# Fitting a minibinder to the surface of CysO

The surface covered by this binder was a small hydrophobic patch on the beta strands of CysO, a sulfur carrier protein from Clostridia. Leucines and an isoleucine formed its center. Around them lay charged and polar side chains, a phenylalanine in a helix and another in a loop.

Target sequence: MEVELLSFLQRAAGESRVDVEATTVEQLLAALISRYGETFRRELMTPEGKLKAGIAILVNGRNINFLKGLATPLSPRDKVTIIPPAAGG

Starting binder, 70 residues: MELTKEELNDIGKVLYKQFKYFLEEYNYKDIKELENSEDKEASEIYRFAKRYFKKNGIDVEEFLKKYLKQ

Modelled complex:
């Protein structure tokens, strides 16, 4: 499926859009981390391996918090958008 | 696709935090100034928000005025 990476994720990945194969949101995040490495992982995850507070993950425009969270199933035609937390001091 | 009121409020909060950060960072007075920002992260989040709300028939500037309060 197509993944749109916004804000600091775009900078960390070096691209704003990528095609990735995954069957759940959790698998998608693992695939992105494997592809882009540690700098990208740090924008998404706490040191404990949990998703950072303030990350929004949208599947076809709907936040996964209104779906099944990280277990939300994905199909090849789905569009995923990931919005990181606002950078702050 | 048509979103519930709760879903719109959720994304509004997410985008408000992004916009507040960039407006304060660059001392902008209006979220529309993000569109022309030299910071690609600011301009791209603005363009995403505009695209996102347009699909739902919503003017992004009118929607977010409730959060920014100038």
């Amino acid at each position: 499926m197509e993944v749109e990476l916004l804000s600091f994720l775009q900078r960390a990945a070096g691209e704003s859009r990528v095609d990735v194969e995954a069957t759940t949101v959790e698998q998608l995040l693992a695939a992105l981390i494997s592809r882009y490495g540690e700098t990208f992982r740090r924008e998404l995850m706490t040191p404990e391996g949990k998703l950072k507070a303030g990350i929004a993950i949208l599947v076809n425009g709907r936040n996964i918090n209104f779906l099944k969270g990280l277990a939300t199933p994905l199909s090849p035609r789905d569009k995923v958008t990931i919005i990181p937390p606002a950078a702050g001091g | 696709m048509e979103l519930t009121k709760e879903e719109l409020n959720d994304i509004g909060k997410v985008l408000y935090k992004q916009f507040k950060y960039f407006l304060e960072e660059y001392n902008y007075k209006d979220i529309k100034e993000l569109e022309n920002s030299e910071d690609k992260e600011a301009s791209e989040i603005y363009r995403f928000a505009k695209r996102y709300f347009k699909k739902n028939g919503i003017d992004v500037e009118e929607f977010l005025k409730k959060y920014l309060k100038q």

The binder met this surface mainly through two helices. On helix 1, I11 rested on target L58, V14 on target A56 and I83, and Q18 on target I83 and A86, while the acidic E6, E7 and D10 lined the target loop carrying R62, N63 and F66. On helix 3, F48 covered target L6, T81 and I83, and E41 and R51 formed salt bridges with target R11 and E4, respectively.

All structures and binding effects here, however plausible, were computed rather than measured. Each variant was made from the best design so far, called the parent, and compared with it. Residues belong to the binder unless marked as the target's.

## E6L + I11F + Q18M + E41D

With E6L + I11F + Q18M + E41D, predicted binding was far weaker, and the binder had no reliable placement. Phenylalanine may have crowded target L58, methionine could not replace Q18's hydrogen bond to the target P84 backbone, and aspartate had less reach toward target R11. Any of these could have contributed.

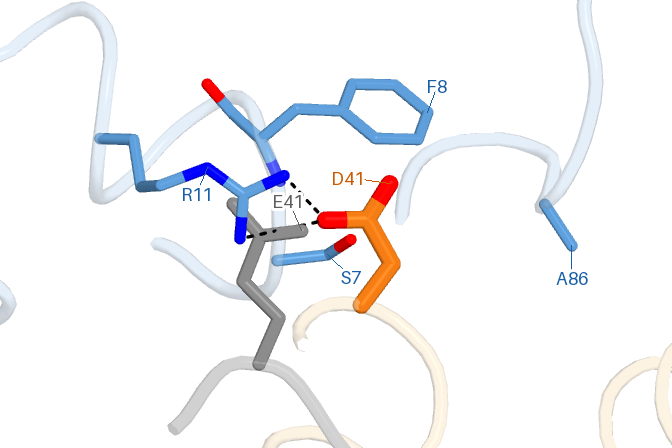
E41D is shown near target S7, F8 and R11, with the old side chain gray, the new one orange and target residues blue. In every panel, a dashed line is a polar contact in that particular model; only those that persist from model to model count as bonds in the text.

## L8I + D10N + F22Y

L8I + D10N + F22Y left predicted binding about the same, so the parent stayed. N10 preserved the hydrogen bond to target N63 and the contact with target F66, suggesting that a charge was unnecessary there. Y22 gained a hydrogen bond to target S7 without evident benefit, and position 8 made no lasting contact in either form.

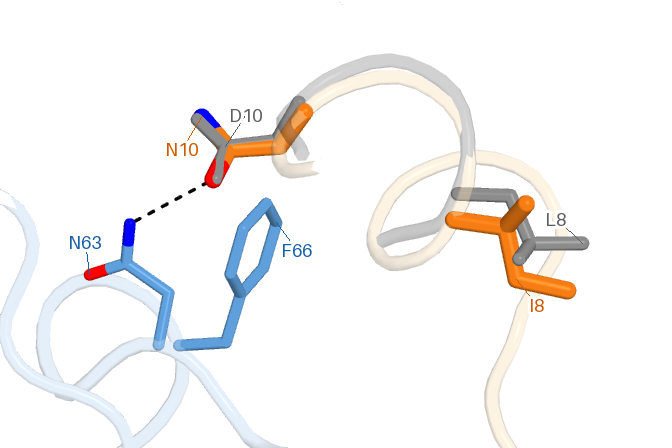
D10N and L8I are shown with target N63 and F66.

## E2K + E7R + I11R + F48L

The swaps E2K + E7R + I11R + F48L made predicted binding much weaker and left the pose uncertain. E7R turned the salt-bridge partner of target R62 into a like charge, I11R put a charge where hydrophobic target L58 had been covered, and F48L removed a broad ring. Each was a plausible cost.

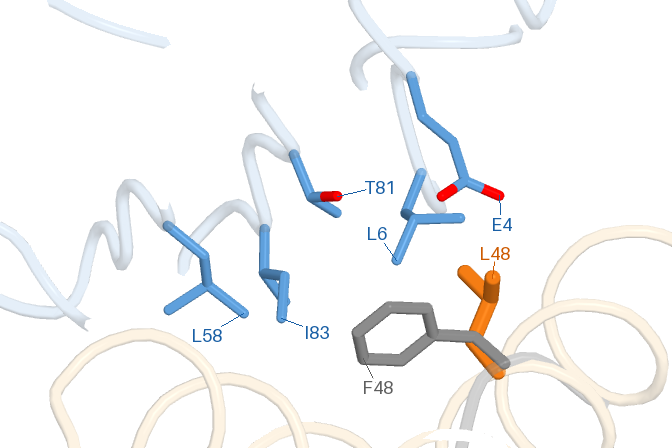
F48L is overlaid on the parent's pose beside target L6, L58, T81 and I83.

## E6L + I11H + Y21F + R51K

Predicted binding was far weaker for E6L + I11H + Y21F + R51K. No dependable complex emerged, leaving only the old contacts as clues. Histidine's polar ring may have suited target L58 poorly, and lysine may not have reproduced arginine's salt bridge with target E4.

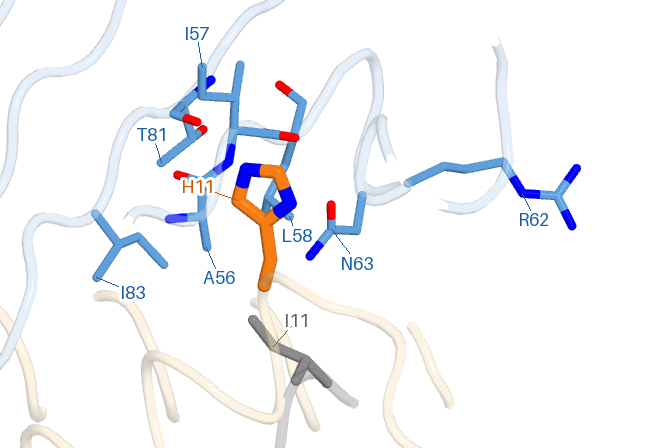
I11H is overlaid on the parent's pose near target A56, L58 and I83.

## L3Y + D10N + V14L + R51K

L3Y + D10N + V14L + R51K gave much weaker predicted binding, with no trustworthy pose. D10N had been tolerated earlier, which pointed toward the other swaps. Leucine may have been too large for V14's place against target A56 and I83, though the new ring at position 3 and the loss of R51 were also candidates.

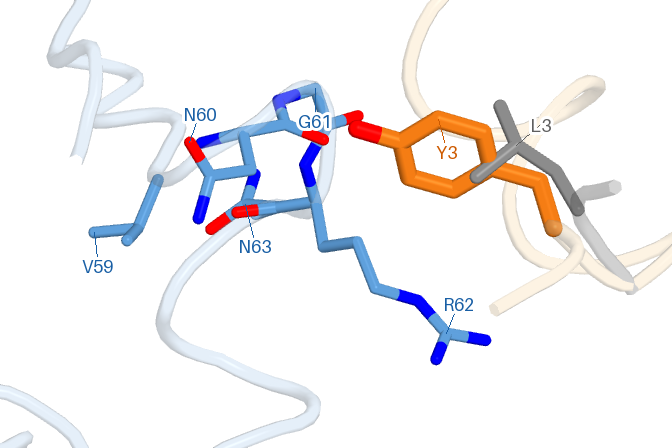
L3Y is overlaid on the parent's pose beside target N60, G61 and R62.

## L3F + R51K

The pair L3F + R51K led to weaker predicted binding, and the binder adopted a different pose. L3 had grazed target G61 and R62, whereas F3 lay across the site against target S7, F8, A86 and A87. K51 lost the salt bridge to target E4. New contacts for one residue did not add up to a better interface.

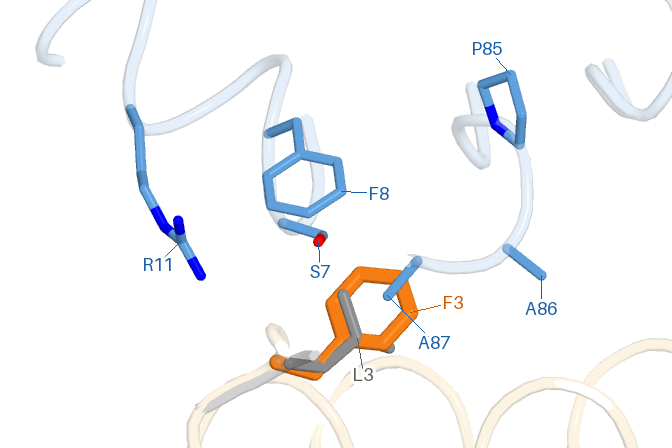
L3F is shown near target S7, F8, A86 and A87, with the parent overlaid on the new pose.

## M1N + D10E + Q18H

With M1N + D10E + Q18H, predicted binding was stronger, and this variant became the parent. H18 kept glutamine's contacts, including the hydrogen bond to the target P84 backbone, while adding packing against target F8 and P84 and a hydrogen bond to target S7. A ring that can both pack and hydrogen-bond seemed well suited to this mixed surface. The credit could be shared, since E10 hydrogen-bonded to target N65 in place of N63, and N1 lay clear of the target.

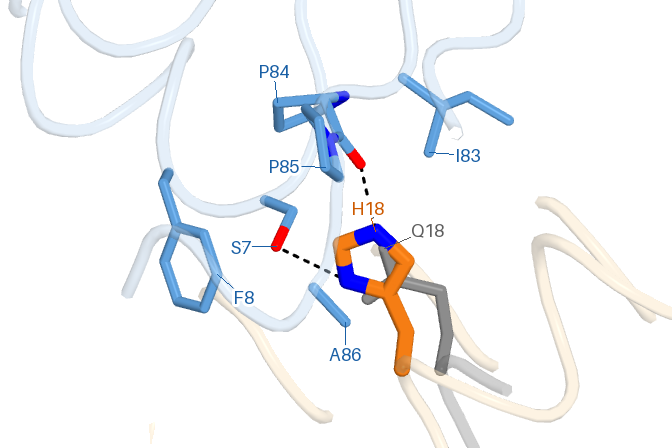
Q18H is shown among target S7, F8, I83, P84 and A86.

## L3Y + E41M + E44G + Y52E

L3Y + E41M + E44G + Y52E made little difference to predicted binding and was not kept. The salt bridge to target R11, the hydrogen bond to target Q10 and Y52's contacts all disappeared. However, M41 still lay against target S7, F8 and R11, Y3 took over Y52's hydrogen bond to the target G61 backbone, and I45 met target L6. These contacts may have offset the losses.

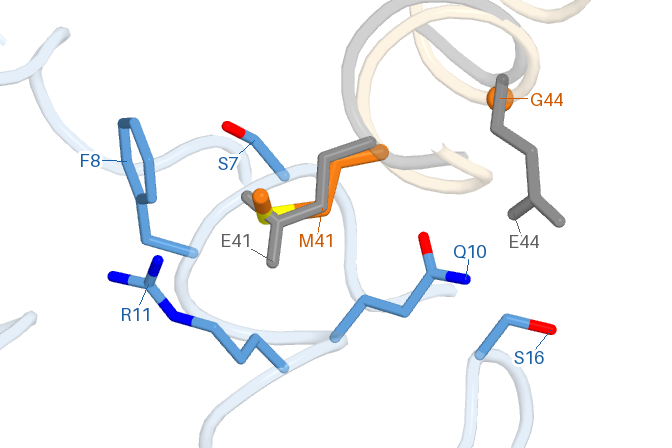
E41M and E44G are shown with target S7, F8, Q10 and R11.

## E2K + N27G

Predicted binding was essentially unchanged by E2K + N27G, and the parent stayed. Position 2 kept its hydrogen bond to target R62, presumably because a backbone bond can survive a side-chain charge reversal. Position 27 sat in a loop off the interface.

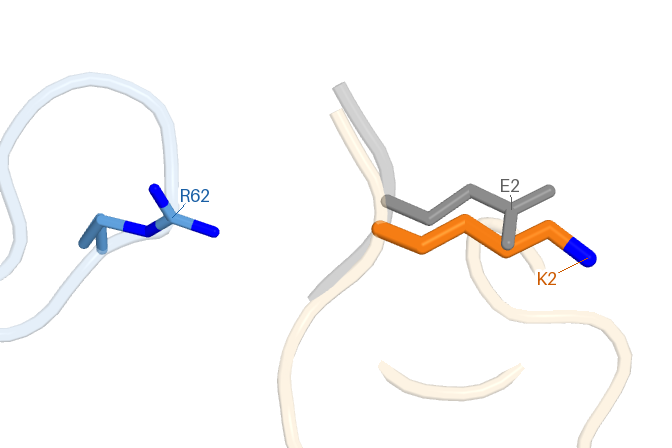
E2K is shown beside target R62.

## F48V + R51K

F48V + R51K made predicted binding weaker. The small valine reached target L6 but no longer T81 or I83, and K51 did not hold the salt bridge to target E4. H18 also lost its links to target S7 and F8, suggesting that changes on helix 3 could unsettle helix 1.

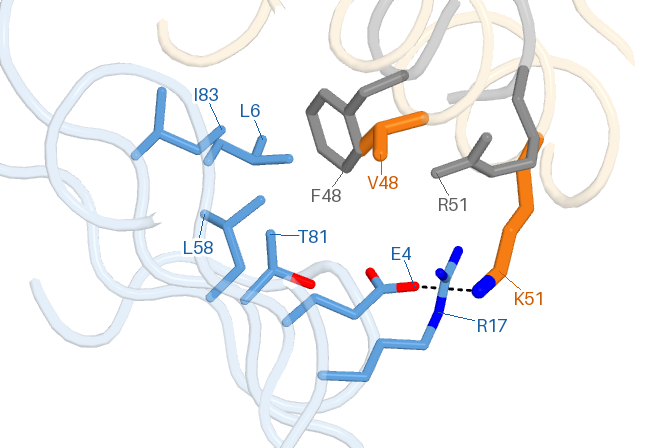
F48V and R51K are shown with target E4, L6, R17, T81 and I83.

## E2K + L3P + I11L + N27G

E2K + L3P + I11L + N27G gave stronger predicted binding, and all four swaps were carried forward. Because E2K + N27G had been neutral, L3P and I11L were the likelier contributors. P3 still met target R62, and L11 still met target L58. Proline's rigidity or leucine's different branching may have adjusted the fit: E7 gained packing against target R62 and H18 against target S7, while E44 moved its hydrogen bond from target Q10 to S16.

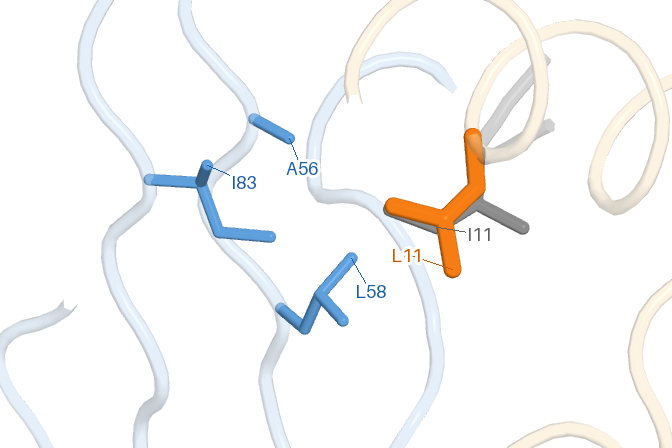
I11L is shown with target A56, L58 and I83.

## N1A + K2R + E10M + Y52K

For N1A + K2R + E10M + Y52K, predicted binding was weaker. M10 lay against target N63 and F66, and K52 kept the hydrogen bond to the target G61 backbone. Yet target L58 lost contact with both positions 52 and 11, and the binder's first three residues left target R62. Uncovering part of the hydrophobic center may have been the main cost.

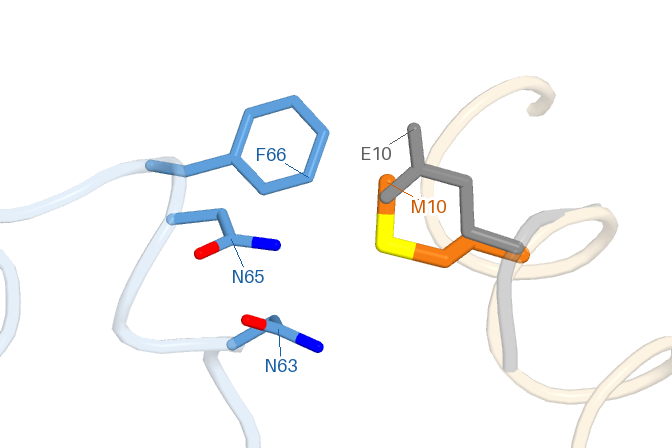
E10M is shown beside target N63, N65 and F66.

## F48L + R51H

The pair F48L + R51H produced far weaker predicted binding. F48 had spanned target L6, L58, T81 and I83, but leucine reached only I83. H51 lost the salt bridge to target E4, and V14 came away from target A56 and I83. Hydrophobicity alone seemed insufficient at position 48, although the two swaps could not be separated.

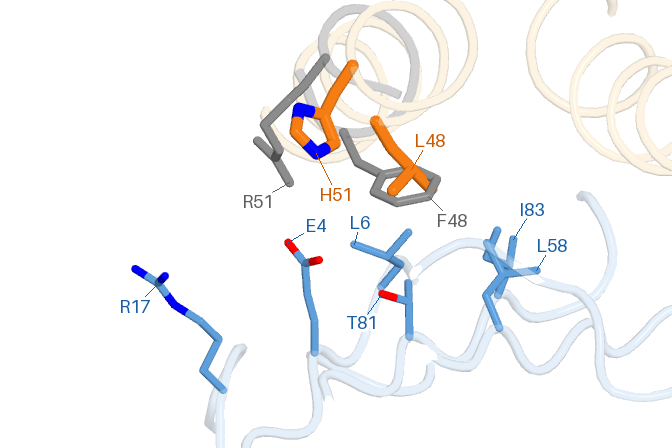
F48L and R51H are shown with target E4, L6, L58, T81 and I83.

## H18M + F48M

Predicted binding became much weaker with H18M + F48M, and the binder could not be placed reliably. Both rings had made broad contacts around target I83. Flexible methionines probably matched neither their flat shapes nor histidine's hydrogen bonds to target S7 and P84.

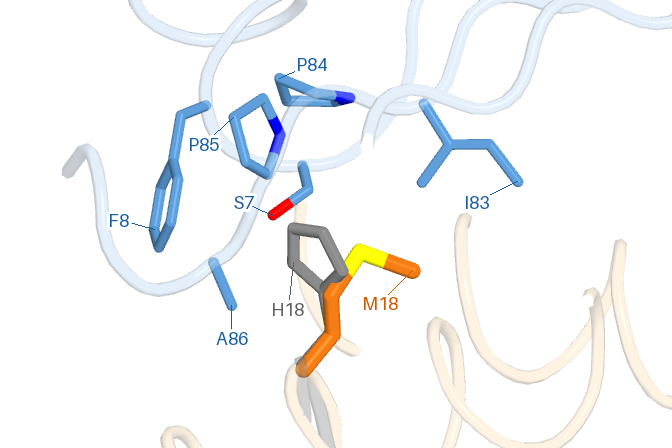
H18M is overlaid on the parent's pose near target S7, F8, I83 and P84.

## K66P + K69N

K66P + K69N made predicted binding stronger, and the variant became the parent. Both positions lay in helix 4 and had no steady contact with the target before or after, so the contacts did not explain the gain.

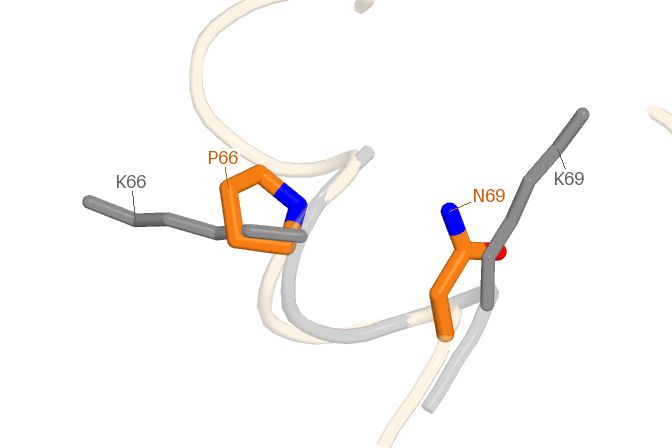
K66P and K69N are shown with no target residue near enough to draw.

## E6V + L11Y + L15F + R51K

With E6V + L11Y + L15F + R51K, predicted binding was far weaker and the pose unresolved. Tyrosine and phenylalanine may have overfilled the space above target L58 and I83, consistent with earlier variants carrying rings at position 11. The partners of target F66 and E4 changed too, so the cause remained uncertain.

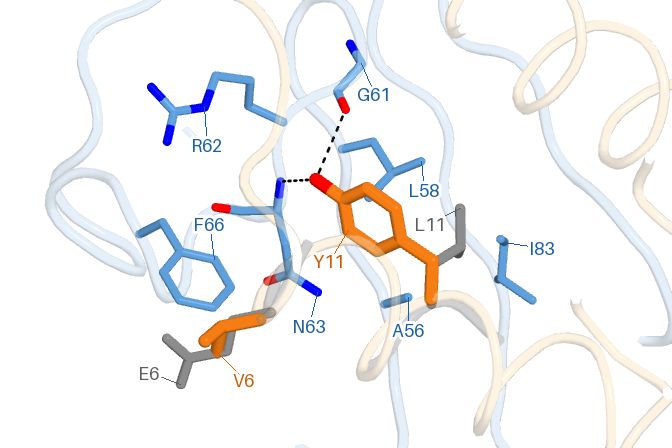
L11Y and E6V are shown with target A56, L58, R62 and F66.

## N1H + K2Y + F22M + R51M

N1H + K2Y + F22M + R51M resulted in weaker predicted binding. Y2 settled against target R62, but M51 could not form the salt bridge to target E4, and both H18 and Y21 lost target F8. Removing the like charge near target R17 apparently did not compensate.

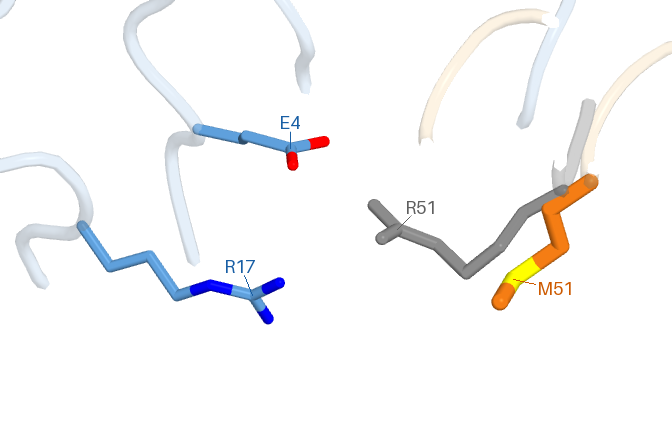
R51M is shown with target E4 and R17.

## K2Q + E10H + F22I + K40R

Predicted binding was much weaker for K2Q + E10H + F22I + K40R. H10 left target F66 and only skimmed target N63 and N65, while positions 2 and 40 stayed marginal. I22 lost F22's light contact with target S7 and F8, H18 lost its hydrogen bond to the former and its packing against the latter, and V14 left target I83. F22 may have helped support H18, which lay one helical turn away.

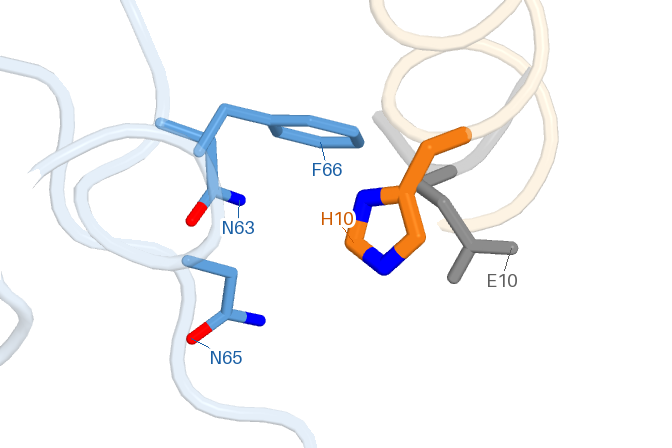
E10H is shown beside target N63, N65 and F66.

## The final design

The best design was the K66P + K69N variant, whose predicted binding was far stronger than the starting binder's and whose interface was modelled with confidence. Altogether it carried M1N + E2K + L3P + D10E + I11L + Q18H + N27G + K66P + K69N.

Final sequence: NKPTKEELNELGKVLYKHFKYFLEEYGYKDIKELENSEDKEASEIYRFAKRYFKKNGIDVEEFLKPYLNQ

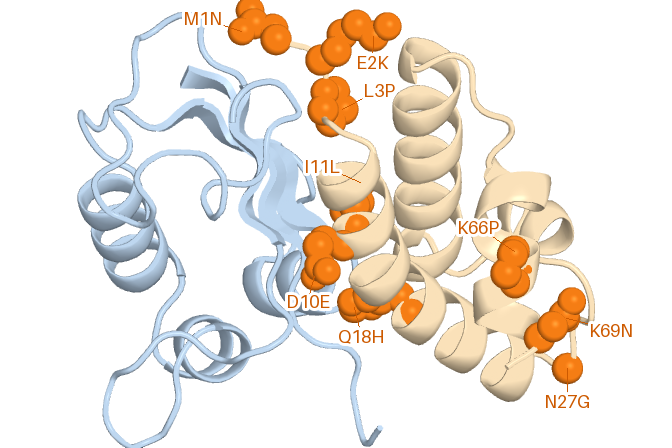
The final complex is shown with the target pale blue, the binder pale orange and side chains that differ from the start as orange spheres.

## What CysO wanted from a binder

The predictions favored close hydrophobic cover of the target's strands: leucine at 11 over target L58, valine at 14 against target A56 and I83, and phenylalanine at 48 across target L6, L58, T81 and I83. Tyrosine at 52 extended that cover, though it was dispensable in one variant with tyrosine at 3.

At the rim, they favored histidine at 18 between target S7, F8 and P84, arginine at 51 facing target E4, glutamate at 7 facing target R62, and glutamates at 6 and 10 against target F66. Positions 41 and 44 appeared more forgiving.

Because swaps always came in groups, the cautions were inferred from patterns. Predicted binding was weaker in every variant that put a ring or a charge at 11, methionine at 18, a nonaromatic residue at 22 or 48, or anything but arginine at 51, even lysine.